This lesson follows a small helical binder as it is changed step by step against its target, the DUF3757 domain-containing protein from Candidatus Fukatsuia. Every structure and outcome here is computed, not measured, so real binding could turn out differently.

Target sequence: MKVSHALFMIVSYMSVTSSWAIDGSCPPSSQITKQCNDKECTYTATYPPEGLGWTSARQRKENLDNSRPELNFKEAIILIDKKVAPFVCVYSSAGYDNKDLRLLVSSPVKSTVNKDSNHWKENKQLNRWSCVDSDPASCVFEYSQ

Starting binder: DEDENETFEQLYRRVRKAFRKFIARLKKGSEKNKEDADIYEDIFEVYGDSRAGLRAILLLIKA

Structure prediction before any mutation:
């Protein structure tokens, strides 16, 4: 029952104030794991913060460069809209063709820039916020569920 | 909800059609067409496996 699940989530926070925005940031590259079957791989992480899942689109194995296993964080992006603001983490690719790897929160959340951060730049022409930094912890967002 | 009779396959096709139109409009209006399109394609692939994800895609592309 949809109402029962929503009520259960609300009950989990009843002992806390009415404000429950949560801080998050892109996974450090060391926390990203690669999971493959015989044709495709996905990249996943289980935090940050604890309880927030991250996943990539499926990557075909022949498009991956196994000689370059490391990913390096490049940029965080918040796509702006009224109801859904997807948060996108961009890493330098382990891929054959220099394509970047993108991680998304596994379930859609509404994301906004953290008010106390100076690292975010608004691009009004592309309707997004961008945070370019080598350290993903510099790109803090707030979300609620 | 009048959409409750819609199968997952019917919803997927409807959302995919709307998404294709959105991608076309994005490329027409953007200086960085390839990168923007790639980002949205990844979003569609990650969220397009469920009814909830497909509805989130609809909300995103209507904004």
């Amino acid at each position: 029952m949809k109402v029962s699940h929503a009520l259960f989530m609300i009950v989990s926070y009843m002992s806390v104030t009415s404000s429950w925005a949560i801080d998050g940031s892109c996974p450090p590259s060391s926390q990203i794991t690669k999971q493959c079957n015989d044709k495709e791989c996905t990249y996943t992480a289980t935090y940050p913060p604890e309880g927030l899942g991250w996943t990539s689109a499926r990557q075909r194995k022949e498009n991956l460069d196994n000689s370059r296993p490391e990913l390096n964080f490049k940029e965080a992006i918040i796509l702006i809209d009224k109801k859904v603001a997807p948060f996108v983490c961009v890493y330098s690719s382990a891929g054959y063709d220099n394509k970047d790897l993108r991680l998304l929160v596994s379930s859609p959340v509404k994301s906004t820039v953290n008010k106390d951060s100076n690292h975010w730049k608004e691009n009004k022409q592309l309707n997004r916020w961008s945070c370019v930094d080598s350290d993903p912890a510099s790109c803090v967002f707030e979300y609620s569920q | 909800d009048e959409d409750e009779n819609e199968t997952f396959e019917q919803l997927y096709r409807r959302v995919r059609k709307a998404f294709r139109k959105f991608i076309a409009r994005l490329k027409k209006g953007s200086e960085k067409n390839k990168e923007d399109a790639d980002i949205y394609e990844d979003i569609f692939e990650v969220y397009g496996d469920s009814r909830a994800g497909l509805r989130a895609i609809l909300l995103l592309i209507k904004a």

The binder presents helix 2, with help from helix 3, to a patch of target strands and loops. Near one end of the contact, binder D36 forms a salt bridge with target R128. Next along, I39 and D42 both meet target R102, I39 by packing and D42 through a salt bridge, while Y40 lies against target L79. In the middle, I43 and V46 share target L104, with I43 also reaching P86 and V46 reaching T55 and A57. E45 holds target R58 by charge and by a hydrogen bond to its backbone. Y47 packs against target S107 and P108 and hydrogen-bonds to the backbone of V105. From helix 3, A56, L59 and L60 add contacts with target P108, V84 and P86.

Each design below changes the running best, the strongest predicted binder so far. A mutation is carried forward only if its design takes over that place. Try to guess each result from the mutation alone.

## Design 1: D42->Q

The predicted verdict on D42->Q is reduced binding, so the starting design stays the running best. D42 sits on helix 2, where it packs on target A57 and pairs its negative charge with target R102. Q42 still packs on R102, but the salt bridge and the A57 contact are gone. Glutamine is polar but uncharged, so the lost charge pairing is a likely reason.

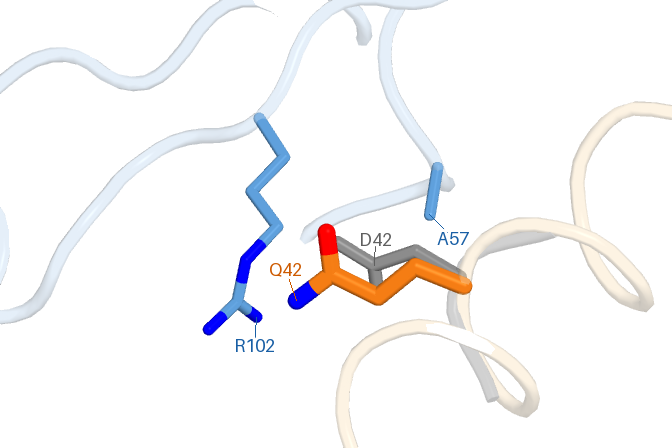
D42->Q on the binder, near target A57 and R102, with the old side chain in gray, the new one in orange and the target's residues in blue. The close-ups each come from a single predicted structure, whose polar contacts are dashed; a bond that most other predictions lack is treated as absent in the text.

## Design 2: D49->Y

The D49->Y variant is predicted to show binding about on par with the running best, which therefore stays. Position 49 lies in the loop after helix 2, at the fringe of the interface. Both the aspartate and the tyrosine only graze target R58. Nearby, Y47 picks up target L104 while V46 lets go of it. A larger aromatic ring seems to gain little where it has so little target surface to cover.

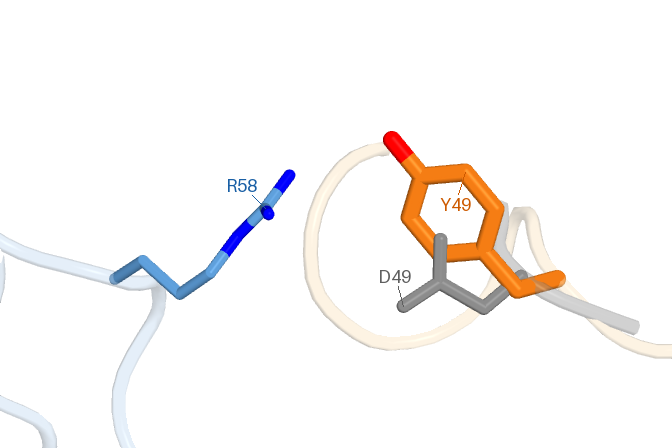
D49->Y on the binder, beside target R58.

## Design 3: E45->F

Computed for E45->F: roughly unaltered binding to the target, and the running best remains the starting design. E45 packs on target A57 and R58, and also holds R58 by a salt bridge and a hydrogen bond to its backbone. F45 keeps only the A57 packing, although D42 nearby now packs on R102 as well. The phenylalanine's hydrophobic bulk may offset the lost polar contacts.

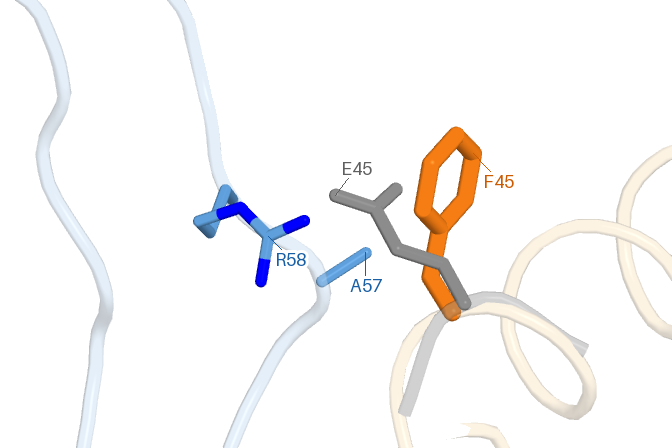
E45->F on the binder, with target A57 and R58.

## Design 4: D42->E and I43->P

With D42->E and I43->P together, the binder is expected to bind far less tightly, and neither mutation is kept. Before the change, D42 pairs with target R102 and packs on A57, while I43 packs on target P86 and L104. The model of the double mutant is too uncertain to say what replaces these contacts. Proline fits poorly inside a helix, which may explain much of the loss, but the two mutations are not separated.

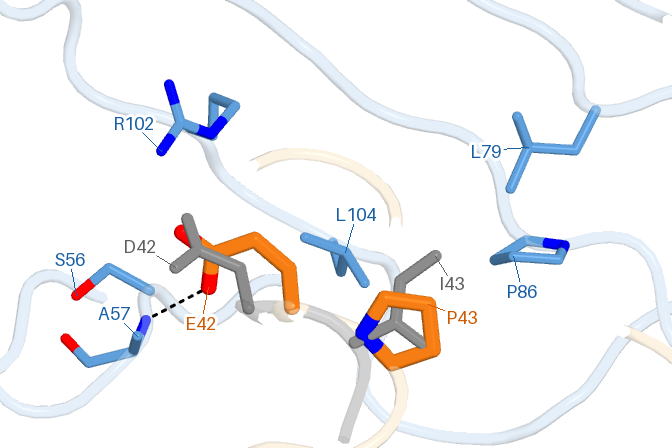
D42->E and I43->P on the binder, near target S56, A57, L79, P86, R102 and L104.

## Design 5: E35->Q

In the E35->Q variant, the binder's predicted hold on the target is about unchanged, so the running best stays put. E35, on helix 2, only brushes target R128, and Q35 has no lasting contact at all. Removing the negative charge probably costs little because E35 is not firmly engaged with the arginine in this design.

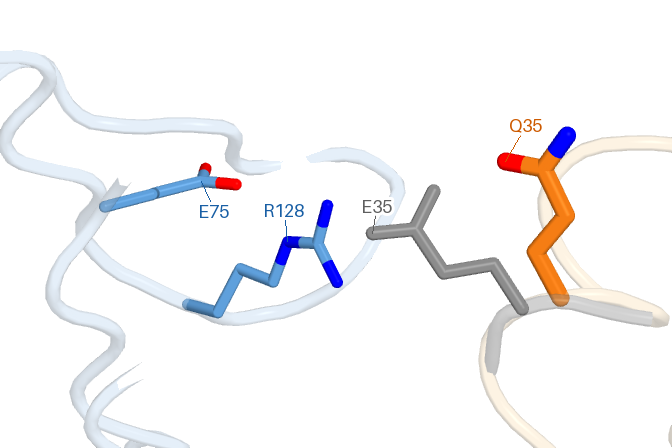
E35->Q on the binder, near target E75 and R128.

## Design 6: V46->Q

In the presence of V46->Q, predicted binding to the target appears diminished, and valine stays in the running best. V46 packs on target T55, A57 and L104 from the middle of helix 2. Q46 keeps A57 and L104, adds S56, and hydrogen-bonds to the backbone of T55. On contacts alone this looks like a fair trade. A plausible reason for the loss is that a polar side chain suits this partly hydrophobic spot less well than valine.

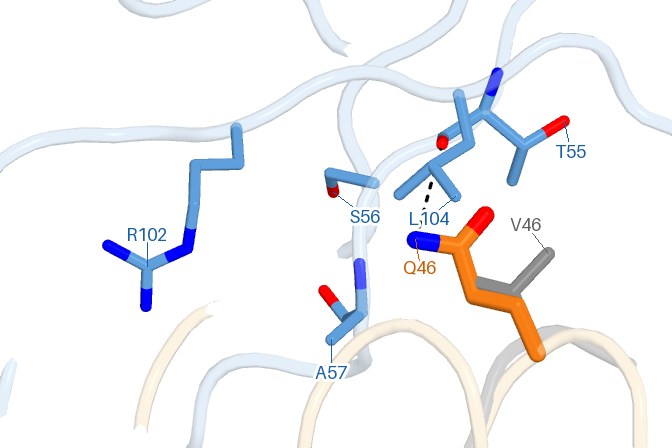
V46->Q on the binder, among target T55, S56, A57, R102 and L104.

## Design 7: E45->D and G48->K

The predicted verdict on E45->D with G48->K is improved binding, and both mutations enter the running best. The shorter D45 still packs on target A57 and hydrogen-bonds to the backbone of R58, but no longer forms the salt bridge seen with E45. G48 has no steady contact, whereas K48 places a positive charge near the positive R58, which is not an obvious benefit. On helix 3, L59 gains packing on target K83. The contacts do not clearly explain the gain, and the pair cannot be split into separate credits.

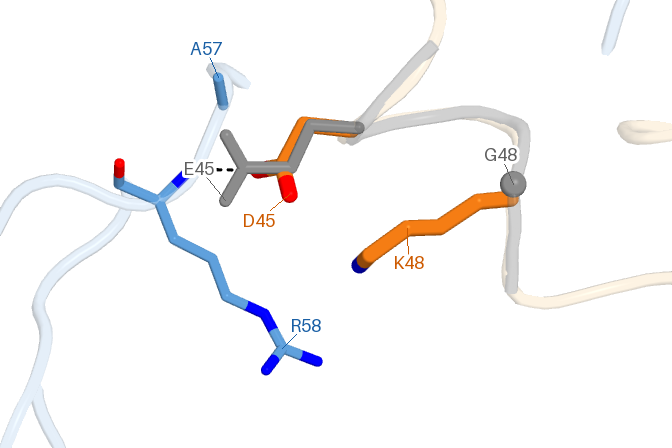
E45->D and G48->K on the binder, around target A57 and R58.

## Design 8: Y47->E

The Y47->E variant is predicted to show weaker binding than the running best, which keeps its tyrosine. Y47 packs on target S107 and P108 and hydrogen-bonds to the backbone of V105. E47 manages only light touches on V105, S106 and P108. Glutamate has no aromatic ring to lay against the proline, which probably accounts for the loss.

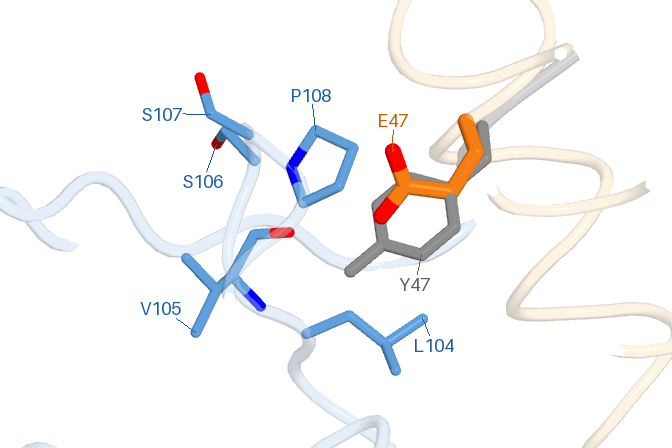
Y47->E on the binder, facing target L104, V105, S106, S107 and P108.

## Design 9: S30->G and K32->A

Computed for S30->G with K32->A: about the same binding to the target, so neither is carried forward. Residue 30 is in the loop before helix 2 and has no steady target contact as either serine or glycine. K32, at the start of helix 2, packs on target L126, and A32 gives that up. The lysine's packing at this edge seems to add little, at least when the two changes are made together.

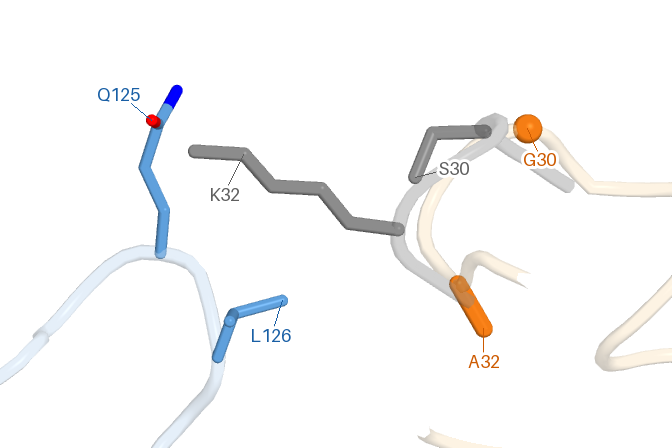
S30->G and K32->A on the binder, near target Q125 and L126.

## Design 10: Q10->E

With Q10->E, the binder is expected to bind about as tightly as before, and the running best does not change. Position 10 is on helix 1 and has no steady contact with the target. Glutamine and glutamate are similar in size, and the added negative charge has no target partner close by. That makes a neutral result unsurprising.

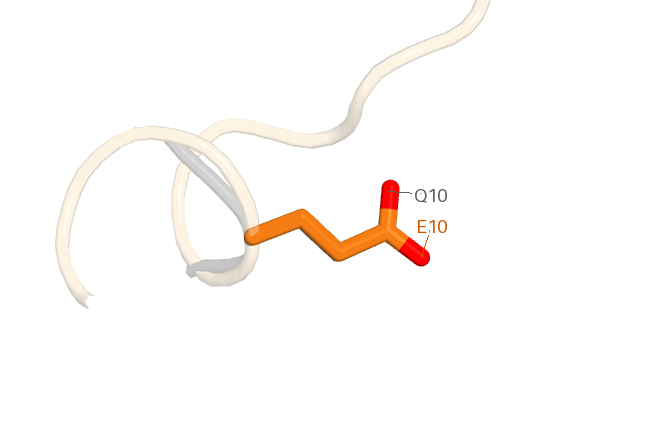
Q10->E on the binder's helix 1, with no target residue close enough to draw.

## Design 11: I23->V

In the I23->V variant, the binder's modelled hold on the target is much the same, so isoleucine stays. Residue 23 is also on helix 1 and has no steady target contact before or after. The mutation merely trims one hydrophobic side chain to a slightly smaller one, a mild change away from the interface.

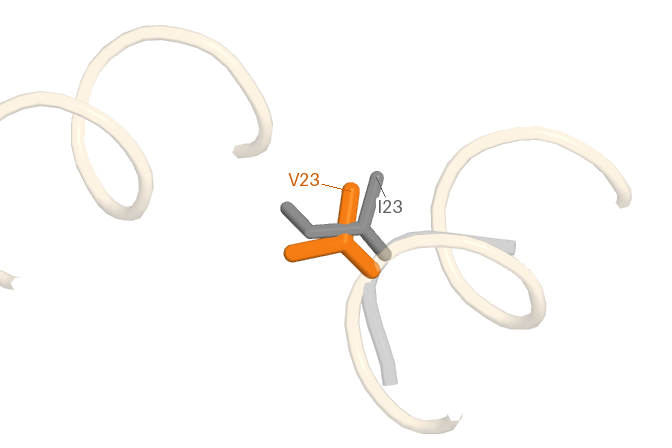
I23->V on the binder's helix 1, with no target residue close enough to draw.

## Design 12: Y40->D

In the presence of Y40->D, predicted binding to the target appears roughly unaffected, and the running best keeps Y40. The tyrosine packs on target L79, while D40 instead forms a salt bridge with target K82. Around it, E35 gains a salt bridge with target R128, and I43 and Y47 gain packing on A85. In return, L59 loses K83 and L60 loses P86. New charge pairing may balance the lost hydrophobic packing.

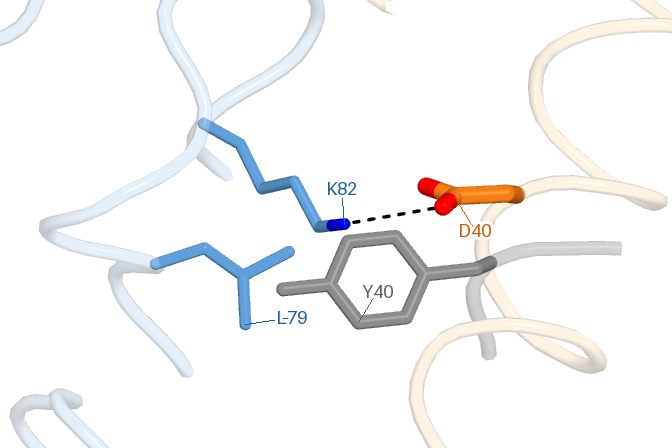
Y40->D on the binder, between target L79 and K82.

## Design 13: D36->L and A63->Q

The predicted verdict on D36->L with A63->Q is improved binding, and both mutations join the running best. D36 gives up its salt bridge with target R128, and L36 grazes L79 instead. Nearby E35 now pairs with R128, so that arginine keeps an acidic partner. At the binder's far end, A63 has no steady contact, while Q63 lightly touches target D81, K82 and K83, and L60 gains packing on D81. Keeping the charge pairing while adding a hydrophobic side chain may help, but the two mutations share the credit.

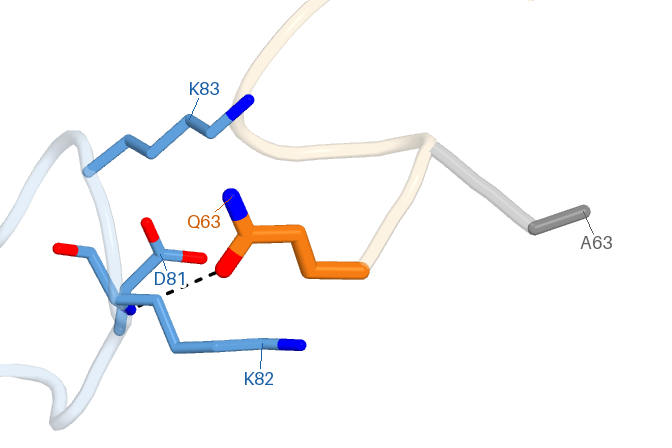
A63->Q on the binder, near target D81, K82 and K83, with the old binder laid onto the new pose.

## Design 14: E35->R and V46->P

The E35->R and V46->P variant is predicted to show far weaker binding than the running best, and neither mutation is kept. E35 loses its salt bridge with target R128, since R35 carries the same positive charge and only skims L126. P46 still packs on target T55, S56 and L104, just as V46 does. Y47, however, loses its hydrogen bond to the V105 backbone and its packing on S107. Like charges at R128 and a proline within the helix could both contribute, and this design cannot tell them apart.

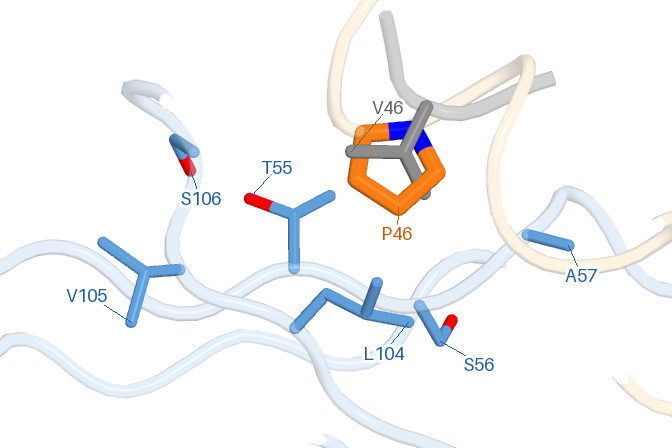
V46->P on the binder, near target T55, S56, A57, L104, V105 and S106.

## Design 15: I39->D

Computed for I39->D: much weaker predicted binding to the target, so isoleucine stays in the running best. I39 packs on target R102. D39 packs there too and even adds a salt bridge, but D42 loses its own salt bridge with R102 and pairs with K99 instead. The new charge pair therefore partly replaces an old one. The hydrophobic bulk of isoleucine is also lost, though the contacts do not fully account for so large a drop.

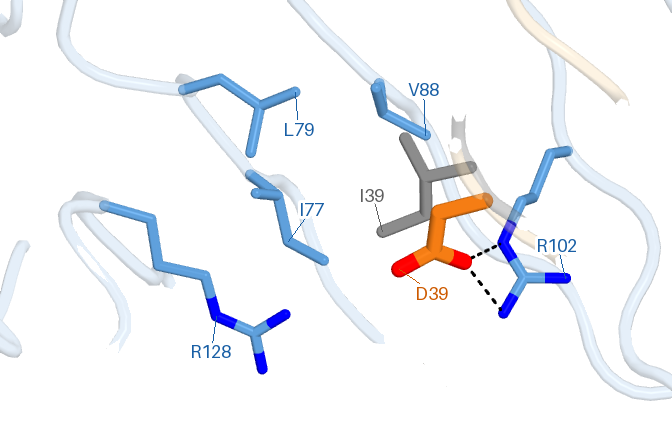
I39->D on the binder, near target I77, L79, V88, R102 and R128.

## Design 16: K32->R and D38->E

With K32->R and D38->E, the binder is expected to bind about as tightly as before, and neither change is adopted. In the running best, K32 packs on target L126 and hydrogen-bonds to the backbone of Q125. R32 keeps the packing but not the hydrogen bond. Meanwhile D38 only grazes target R102, and the longer E38 forms a salt bridge with it. One polar contact gained for one lost would fit a neutral result.

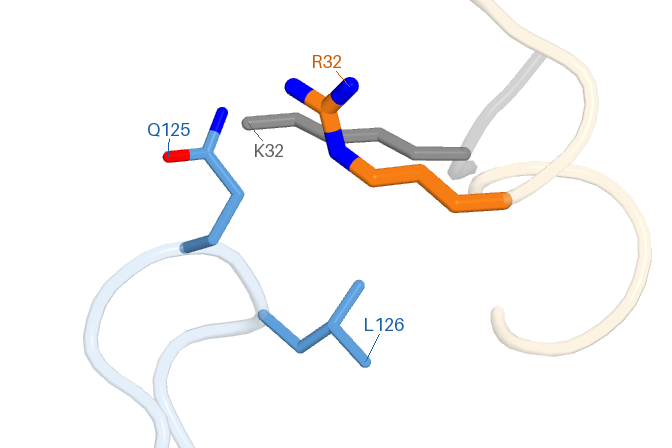
K32->R on the binder, beside target Q125 and L126.

## Design 17: Y47->W

In the Y47->W variant, the binder's modelled hold on the target is stronger, and W47 enters the running best. Y47 packs on target S107 and P108, whereas W47 packs on V84, P86 and P108. Both hydrogen-bond to the backbone of V105. V46 also gains S106, while Y40 loses L79 and A56 loses V84. Tryptophan's larger aromatic surface probably suits this valine and proline patch. This is a single mutation, so the predicted gain can be assigned to it.

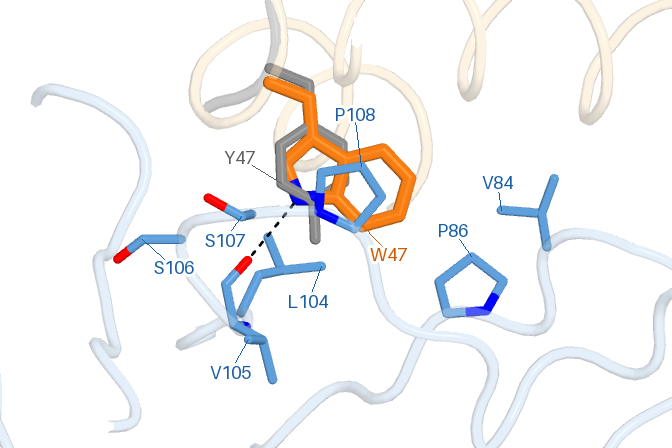
Y47->W on the binder, facing target V84, P86, L104, V105, S106, S107 and P108.

## Design 18: K32->A and W47->Y

In the presence of K32->A and W47->Y, predicted binding to the target appears diminished, so K32 and W47 both stay. Y47 returns to target S107 and P108 and gives up V84 and P86, though it keeps the hydrogen bond to the V105 backbone. A32 loses the hydrogen bond to the Q125 backbone and only grazes L126. The smaller aromatic ring is a likely contributor, in line with the previous design, but the lysine's share is not isolated.

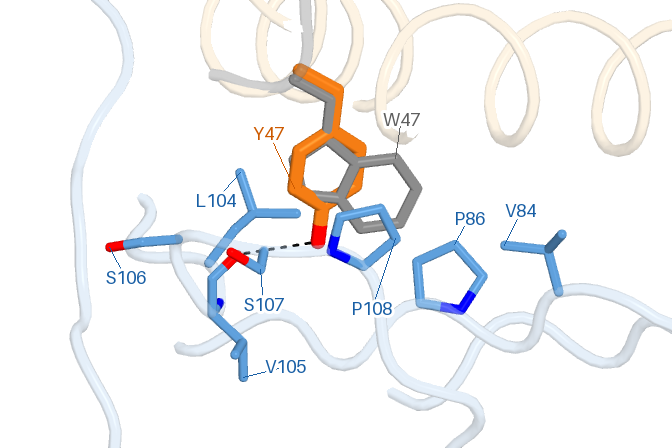
W47->Y on the binder, facing target V84, P86, L104, V105, S106, S107 and P108.

## The overall best

Design 17 is the best of the series, with predicted binding far stronger than the starting design's. It carries D36->L, E45->D, Y47->W, G48->K and A63->Q.

Final binder: DEDENETFEQLYRRVRKAFRKFIARLKKGSEKNKELADIYEDIFDVWKDSRAGLRAILLLIKQ

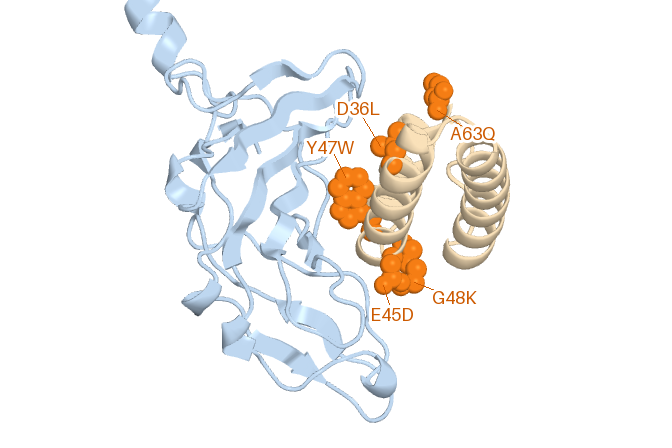
The whole final complex, with the target in pale blue, the binder in pale orange and the side chains that differ from the start as orange spheres.

## What this target wants from a binder

The predictions favor a helix that combines hydrophobic and acidic side chains across the target's patch. Position 47 gives the clearest lesson: it wants a large aromatic residue against target V84, P86 and P108, with tryptophan ahead of tyrosine and glutamate a poor choice.

Positions 39 and 46 favor hydrophobic side chains. In the predictions, aspartate at 39 is very costly and glutamine at 46 is harmful, even though both keep contacts with the target. I43 fills a similar role against target P86 and L104, but its only replacement, proline, came with a second mutation. Proline appears in both double mutants that fare far worse, so it is best avoided within helix 2.

The target's arginines can pair with acids, provided the acid sits at the right position. Aspartate at 42 suits R102 better than glutamine does. An acid at 35 can pair with R128, which may be useful once position 36 is leucine, though no single mutation tests this. Position 45 is more forgiving: phenylalanine roughly matches glutamate, and aspartate does well alongside K48. Position 40 tolerates either tyrosine or aspartate.

Leucine at 36 and glutamine at 63 are favored only as a pair. The changes tried at positions 10, 23 and 49 make little difference, so effort is better spent on the helix 2 face. On helix 3, A56, L59 and L60 support the interface, but no design tests them directly.